User: What chemical problem does this site on antibiotic biosynthesis monooxygenase from Cryobacterium pose?

Model: It spreads across helices, a loop and a strand, mixing nonpolar side chains with charged ones. A binder has to cover greasy surface while compensating any polar groups it takes out of water. All structures and binding outcomes here are computed, not measured.

User: These are the sequences.

Target: MLEYTTFFWSVKVCQIDYAQPISRDLNLFGALVPITAFLDIHVKPESLAEAPDVIHDTLLATRAFDGCLGVDVLVDTEDPTHFVLVEKWISLDHDTAYRTYRAGPGKSSLGTILSGTPVLTKFEIATDI

Starting binder, a 77-residue minibinder: SALLEEALRRLRELGFSERLVEAVRSYLEDPAWERHGFTEVKLRIVEQFPDLSDEEAEQVYEVLKAYYQARAEAAAQ

Computed backbone of the complex, before any changes:
Amino acid sequence: MLEYTTFFWSVKVCQIDYAQPISRDLNLFGALVPITAFLDIHVKPESLAEAPDVIHDTLLATRAFDGCLGVDVLVDTEDPTHFVLVEKWISLDHDTAYRTYRAGPGKSSLGTILSGTPVLTKFEIATDI
Amino acid sequence: SALLEEALRRLRELGFSERLVEAVRSYLEDPAWERHGFTEVKLRIVEQFPDLSDEEAEQVYEVLKAYYQARAEAAAQ
């Protein structure tokens, strides 16, 4: 009977062992360096009304992609056409696989609403600062 | 949503407890989790249900993956 125990999850959370079975996609031992990617985009003024929906729909596939930890959508406080997608990936390999997917079978309609070429930059967390 | 209820139905058919089914519902319905990816949700389920065997965990992962993929495909149409 595994009906319920709040204390069970609390104890496990405090002692979460990232050494859980490595054969799963949860290989966190030393091989995975999380990547934060910034996709800097400008939306055509005439497409601003549809931009939230187009971005949202695009990101459903992004968030479903293996290794995606999440995506925040930022809007420039000085320029309503300027968005930055802050993407968190569990590793560079996962980020690279996602970009390959988007360049081929996963091509989205996001490009149709942009006024220019997106700029993609990638960062690791600086753990010694 | 119909996709969410289908995912929860599949979990029940596989024999998972209502406690697990409701935990999945809470993650997938919570607006704060909308911006999180599939990988983060599966990590949280494993943390919350440490007694799952590898086979059970894989079954849950496949149901979640199908849900996220179906949601993305529906939006692409």

The first variant changes the binder's loop tryptophan 33 to tyrosine and its helix 3 glutamine 48 to glutamate. The start has no reliable pose to show their contacts. Is predicted binding poorer, as my colleague thinks?

Model: No, it is predicted to be stronger. A pose emerges, but neither new residue touches the target consistently, so contacts don't explain the gain. This variant becomes the parent, the best design so far and the base for further edits.

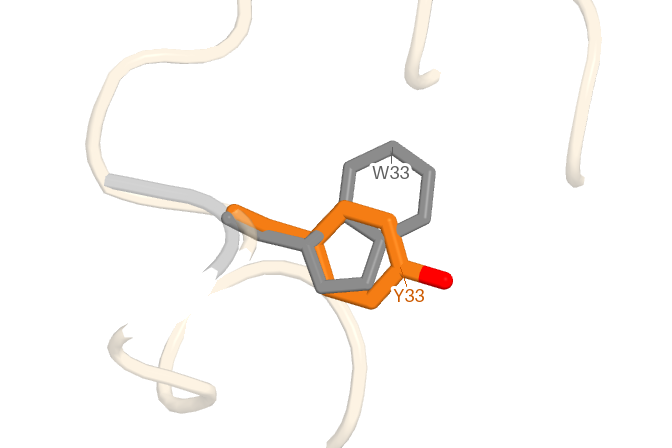
Tryptophan 33 to tyrosine, with the old binder overlaid on the new pose; close-ups show old side chains gray, new ones orange and target residues blue, though none is near enough here. Only one of the repeated predictions is pictured each time, with dashes for its possible hydrogen bonds; the text goes by what most predictions agree on, which may be fewer bonds.

User: Weaker or stronger in prediction: leucine 43 to phenylalanine, glutamate 47 to arginine and alanine 72 to glutamate? In helix 3, Leu43 grazes target Val11 and Leu69, and Glu47 has no stable contact. In helix 4, Ala72 rests on target Leu60 and Ala61.

Model: Much weaker in prediction, with no dependable pose. Putting a charge against that nonpolar pair may be costly, though no edit is isolated.

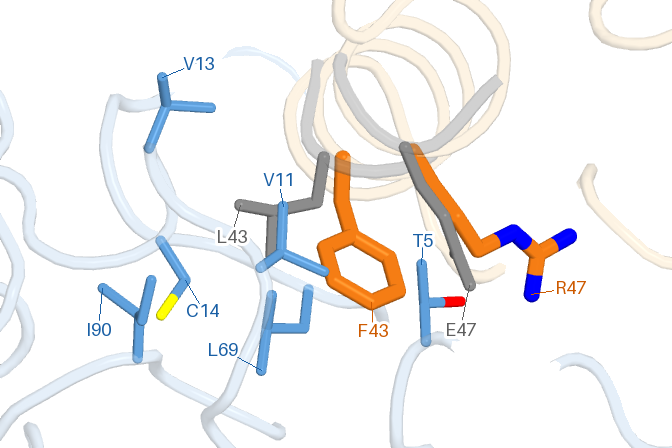
Leucine 43 to phenylalanine and glutamate 47 to arginine, overlaid on the parent's pose near target Val11, Val13 and Leu69.

User: Quick check on glycine 37 to histidine and threonine 39 to tyrosine: gain, loss or wash? Loop Gly37 makes a backbone hydrogen bond with target Leu69. Thr39, in helix 3, bonds to the backbone of target Gly67 and Cys68 and packs against Gly67 and Leu69.

Model: A large predicted loss, leaving the pose uncertain. Bulky rings probably obstruct such a close backbone approach.

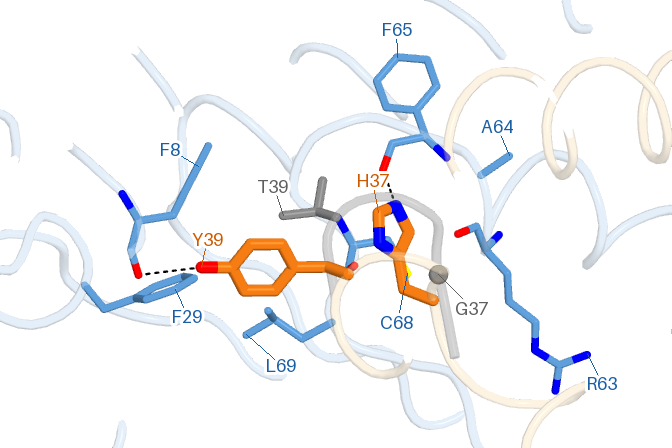
Glycine 37 to histidine and threonine 39 to tyrosine, with target Phe65, Cys68 and Leu69.

User: Take lysine 42 to glycine, tyrosine 61 to phenylalanine and alanine 75 to valine. Lys42, in helix 3, forms a salt bridge with target Asp66. In helix 4, Tyr61 has no lasting contact and Ala75 meets target Asp57. Is this variant stronger or weaker than the parent?

Model: Far stronger, the prediction says, making it the new parent. Val75 additionally reaches target Leu60, while Gly42 and Phe61 hold no contact. The pose shifts: binder Lys65 takes over the Asp66 salt bridge and Phe38 packs against target Phe65 and Asp66, although the Thr39–Cys68 bond and binder Arg71's packing on Leu60 are lost. The new seating may matter more than any one edit.

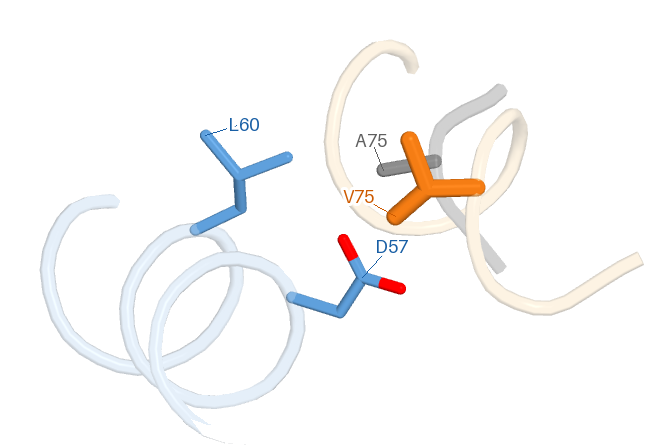
Alanine 75 to valine, beside target Asp57 and Leu60.

User: My colleague expects poorer binding from leucine 43 to valine, phenylalanine 61 to tyrosine and glutamine 69 to arginine. Leu43 brushes target Leu69 and Ile90, Phe61 has no regular partner, and helix 4's Gln69 skims target Ala64. Do the predictions agree?

Model: Yes, predicted binding is far poorer. In a shifted pose, Val43 meets target Val13, Arg69 skims Ala64, and Tyr61 packs against Thr6 and Asp66, hydrogen bonding to the latter. These contacts don't account for the drop.

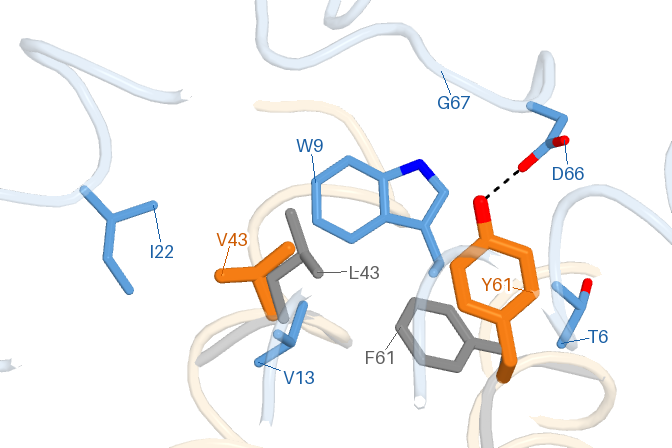
Phenylalanine 61 to tyrosine and leucine 43 to valine, with the old binder overlaid on the new pose near target Thr6, Val13 and Asp66.

User: Weaker or stronger with glutamate 40 to alanine and glycine 42 to phenylalanine? Glu40, in helix 3, lies against target Leu69; Gly42 has no consistent contact.

Model: Neither; predicted binding is comparable, so the parent stays. Ala40 keeps Leu69 and Phe42 reaches target Trp9. As the pose moves, binder Arg35 gains packing on target Arg63 but Phe38 loses Phe65, so the changes may cancel.

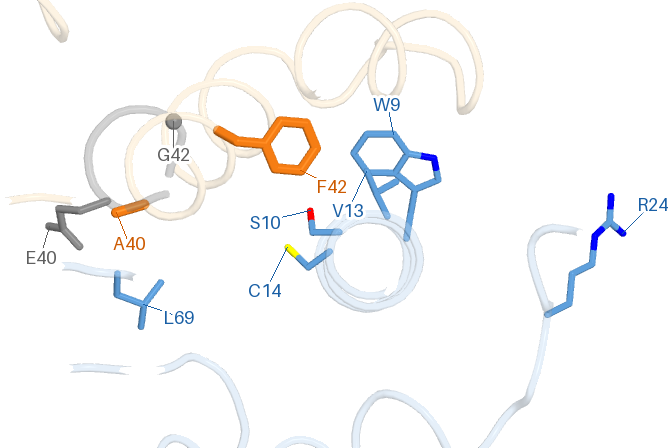
Glutamate 40 to alanine and glycine 42 to phenylalanine, near target Trp9 and Leu69.

User: Gain, loss or wash for lysine 65 to leucine and arginine 71 to alanine, both in helix 4? Lys65 pairs with target Asp66, and Arg71 grazes target Leu60.

Model: A large predicted loss. The binder shifts, with Leu65 only brushing target Thr5 and Ala64, and Ala71 grazing Leu60. Losing the salt bridge is the likeliest cause.

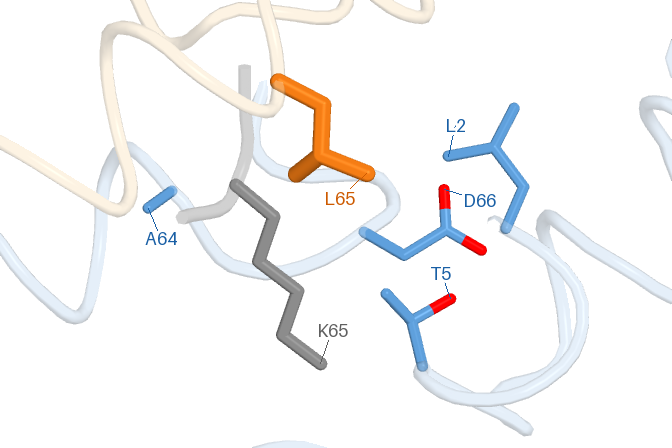
Lysine 65 to leucine, near target Thr5, Ala64 and Asp66.

User: Consider glycine 37 to glutamate, aspartate 54 to threonine and valine 75 to methionine. Gly37 bonds to target Leu69's backbone, helix 4's Asp54 has no stable contact, and Val75 covers target Asp57 and Leu60. Stronger or weaker than the parent?

Model: It is predicted to be much weaker, without a trustworthy pose. Again, a side chain at 37 may crowd the strand, though the other edits could contribute.

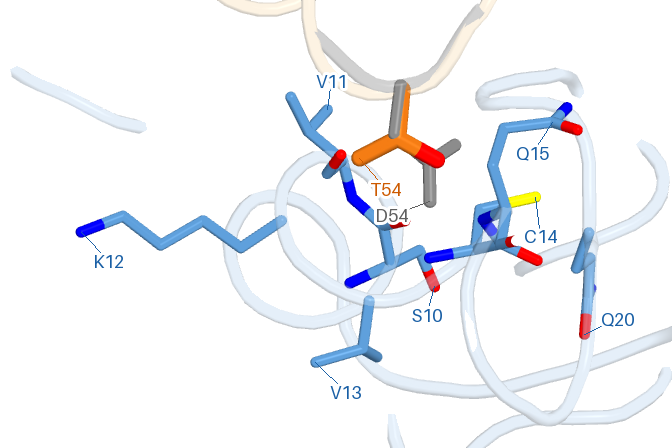
Aspartate 54 to threonine, overlaid on the parent's pose near target Ser10, Val13 and Cys14.

User: Is my colleague right to expect poorer binding from valine 46 to alanine, tyrosine 68 to phenylalanine and glutamine 69 to arginine? Val46, in helix 3, has no lasting contact. Helix 4's Tyr68 packs against target Arg63 and Ala64, and Gln69 skims Ala64.

Model: Yes, modelled binding falls steeply. The pose shifts, yet Phe68 keeps both partners, Arg69 packs against Ala64, Ala46 still has no partner, and binder Pro50's backbone bonds to target Lys12. Contacts leave this unexplained, although both variants with Arg69 fare badly.

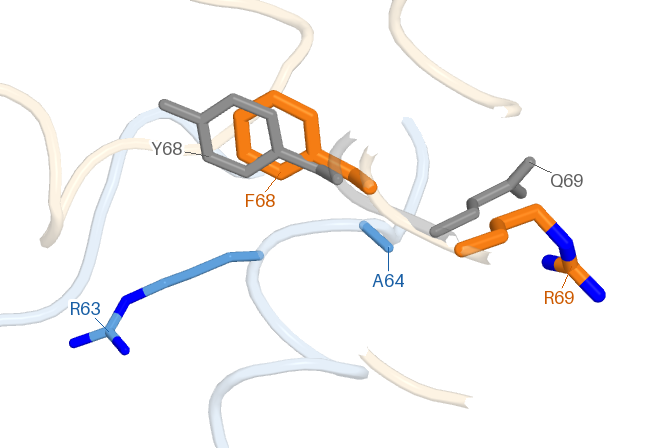
Tyrosine 68 to phenylalanine and glutamine 69 to arginine, beside target Arg63 and Ala64.

User: Weaker or stronger with phenylalanine 38 to methionine and aspartate 54 to threonine? Phe38, in helix 3, makes a backbone bond with target Arg63 and packs against Ala64, Phe65 and Asp66. Asp54 has no regular partner.

Model: Weaker in prediction. Met38 keeps only the backbone bond. In the altered pose, Thr54 brushes target Cys14 and binder Arg35 packs against Arg63. A flexible chain probably covers the loop less well than a flat ring.

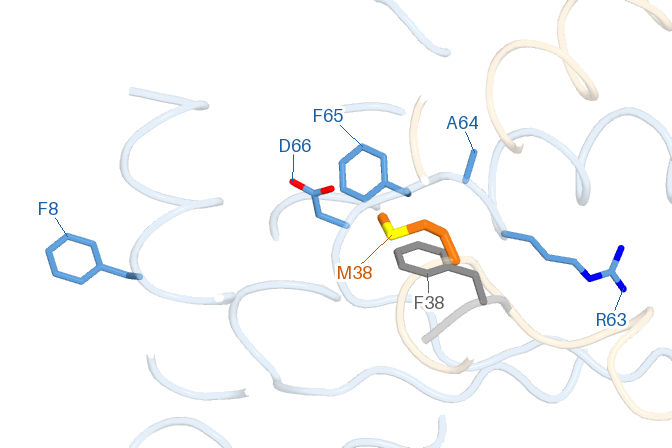
Phenylalanine 38 to methionine, with target Arg63, Ala64, Phe65 and Asp66.

User: Quick check on glutamate 40 to aspartate, glycine 42 to phenylalanine and phenylalanine 61 to tyrosine: gain, loss or wash? Only Glu40 has a consistent contact, with target Leu69.

Model: A predicted gain, and this becomes the parent. Asp40 keeps Leu69, Phe42 and Tyr61 both pack against target Trp9, and Tyr61 hydrogen bonds to Asp66. The pose shifts, bringing binder Arg35 against Arg63. Phe42 and Tyr61 each appeared earlier without a gain, so the combination may be what counts.

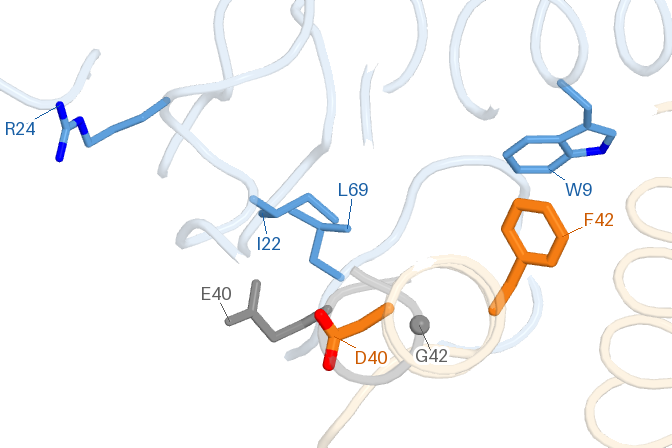
Glutamate 40 to aspartate and glycine 42 to phenylalanine, near target Trp9 and Leu69.

User: Is the variant with phenylalanine 38 to methionine and alanine 72 to isoleucine stronger or weaker than this parent? Phe38 retains its contacts from target Arg63 through Asp66; Ala72 sits on target Leu60 and Ala61.

Model: Much weaker, by prediction. Met38 loses target Phe65 and Asp66. Ile72 keeps its partners, but the pose moves, perhaps because the branched side chain needs more room.

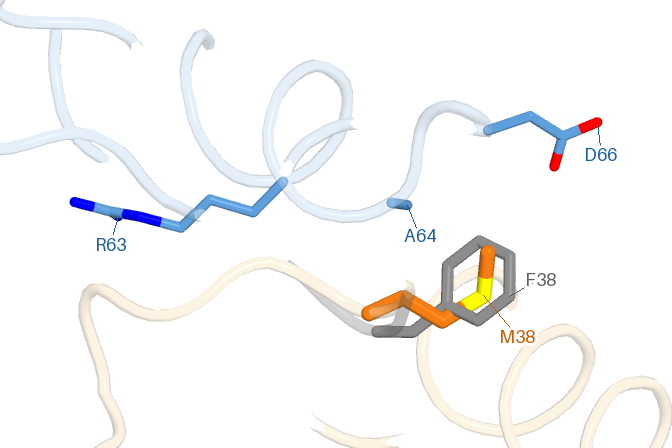
Phenylalanine 38 to methionine, with the old binder overlaid on the new pose beside target Arg63, Ala64 and Asp66.

User: My colleague expects poorer binding from phenylalanine 38 to leucine, tyrosine 61 to phenylalanine and glutamine 69 to aspartate. Phe38 covers target Ala64 through Asp66, Tyr61 engages Trp9 and Asp66, and Gln69 skims Ala64. Is that so?

Model: Yes, computed binding is poorer. Leu38 loses target Phe65 and Asp66, Phe61 merely grazes Thr5 and Asp66, and Asp69 skims Ala64. Binder Thr39 and Lys65 gain bonds to the target backbone, while Tyr68 loses Arg63. The missing ring at 38 and hydroxyl at 61 are both plausible causes.

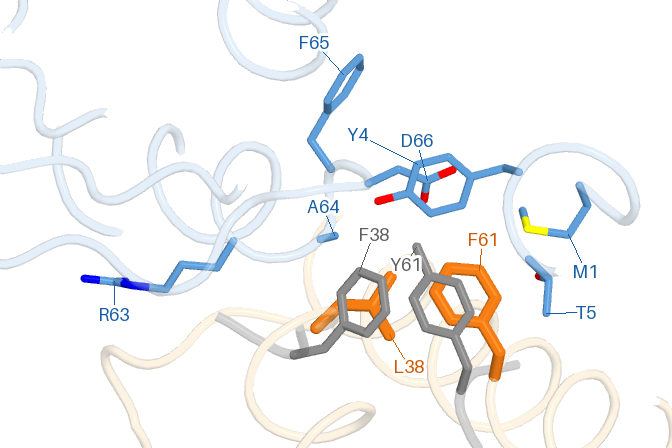
Phenylalanine 38 to leucine and tyrosine 61 to phenylalanine, near target Thr5, Ala64, Phe65 and Asp66.

User: Weaker or stronger with threonine 39 to asparagine and phenylalanine 42 to leucine? Thr39 bonds to target Gly67's backbone and packs against Gly67 and Leu69; Phe42 lies on target Trp9.

Model: Far weaker in prediction. The binder shifts, and Asn39 bonds instead to the backbone of target Phe65 and Cys68, packing against Gly67 and Ile90. Leu42 only brushes Val13, and Phe38 loses Phe65. The new bonds apparently cannot replace the original fit.

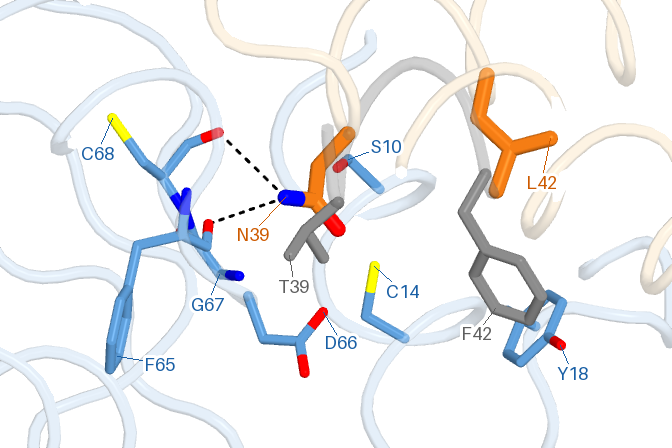
Threonine 39 to asparagine and phenylalanine 42 to leucine, near target Phe65, Gly67 and Cys68.

User: Gain, loss or wash for phenylalanine 38 to methionine, phenylalanine 42 to methionine and glutamate 62 to leucine? Phe38 covers target Ala64 through Asp66, Phe42 meets Trp9, and helix 4's Glu62 has no stable contact.

Model: A predicted loss. Met42 keeps target Trp9 and Leu62 finds no partner, but Met38 loses Phe65 and Asp66. Binder Thr39 regains its Cys68 bond, while Tyr68 loses Arg63. The recurring pattern points toward position 38.

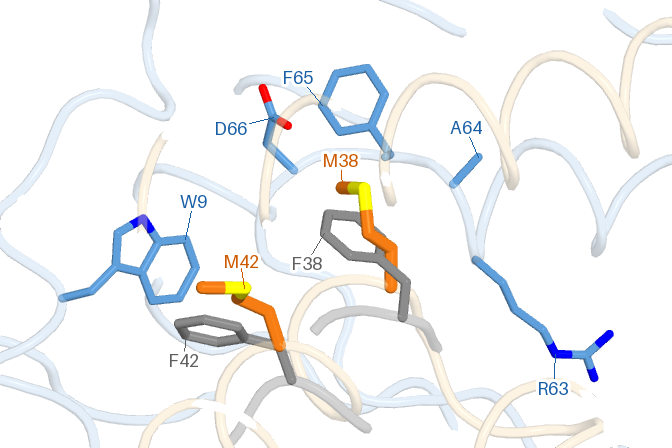
Phenylalanines 38 and 42 to methionine, with target Trp9, Phe65 and Asp66.

User: Take glycine 37 to isoleucine, glutamate 58 to isoleucine and tyrosine 68 to phenylalanine. Gly37 bonds to target Leu69's backbone, helix 4's Glu58 hydrogen bonds to target Thr6, and Tyr68 packs against Arg63 and Ala64. Stronger or weaker than the parent?

Model: Predicted binding is much weaker, and no reliable pose remains. Crowding at 37 fits all three replacements there, though each came with other edits. Isoleucine also cannot make Glu58's hydrogen bond.

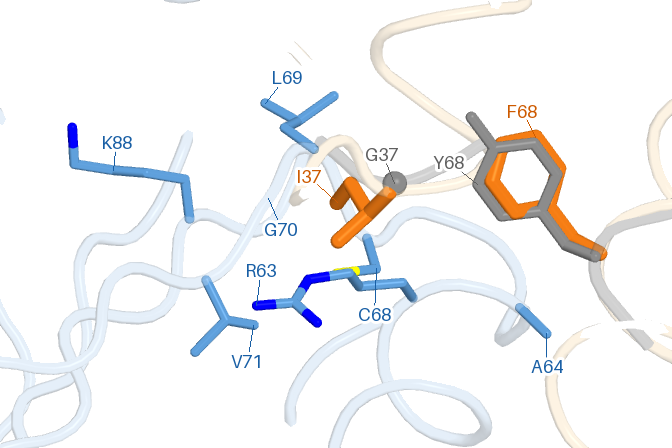
Glycine 37 to isoleucine and tyrosine 68 to phenylalanine, overlaid on the parent's pose near target Arg63, Ala64 and Leu69.

User: Which design is best overall?

Model: The current parent, predicted to bind far better than the start, with a confidently modelled interface. It carries Tyr33, Asp40, Phe42, Glu48 and Val75, with position 61 back at tyrosine.

Final binder: SALLEEALRRLRELGFSERLVEAVRSYLEDPAYERHGFTDVFLRIVEEFPDLSDEEAEQVYEVLKAYYQARAEAVAQ

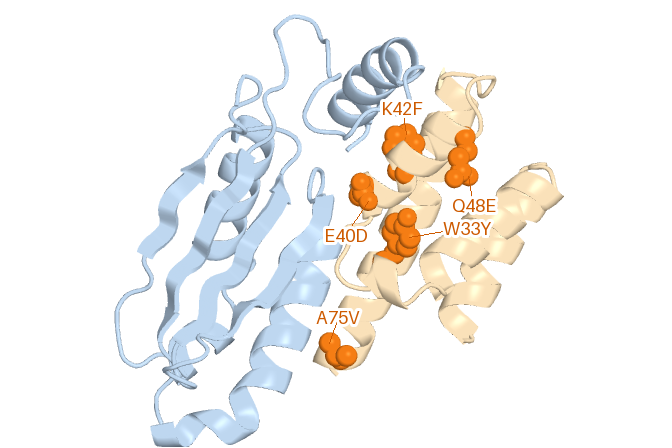
The final complex, with the target pale blue, the binder pale orange and side chains differing from the start as orange spheres.

User: What does this target want from a binder?

Model: The predictions favor a close backbone fit along the target's loop and strand. Binder Gly37 bonds to Leu69, Thr39 bonds to Gly67, and Phe38's ring covers Ala64 through Asp66. Binder Arg35 extends this, bonding to target Arg63 and Val71 and pairing with Asp72.

They also favor binder Phe42, Leu43 and Tyr61 around target Trp9, with Tyr61's hydroxyl and Lys65's charge meeting Asp66. Further along helix 4, Tyr68 covers target Arg63 and Ala64, and small nonpolar Ala72 and Val75 meet Leu60. Binder Asp54 and Glu58 hydrogen bond to target Ser10 and Thr6.

They disfavor side chains at binder position 37, nonaromatic replacements at 38, larger residues at 39, bulk or charge at 72, leucine at 65 and arginine at 69. Since every variant combines edits, these preferences remain inferences.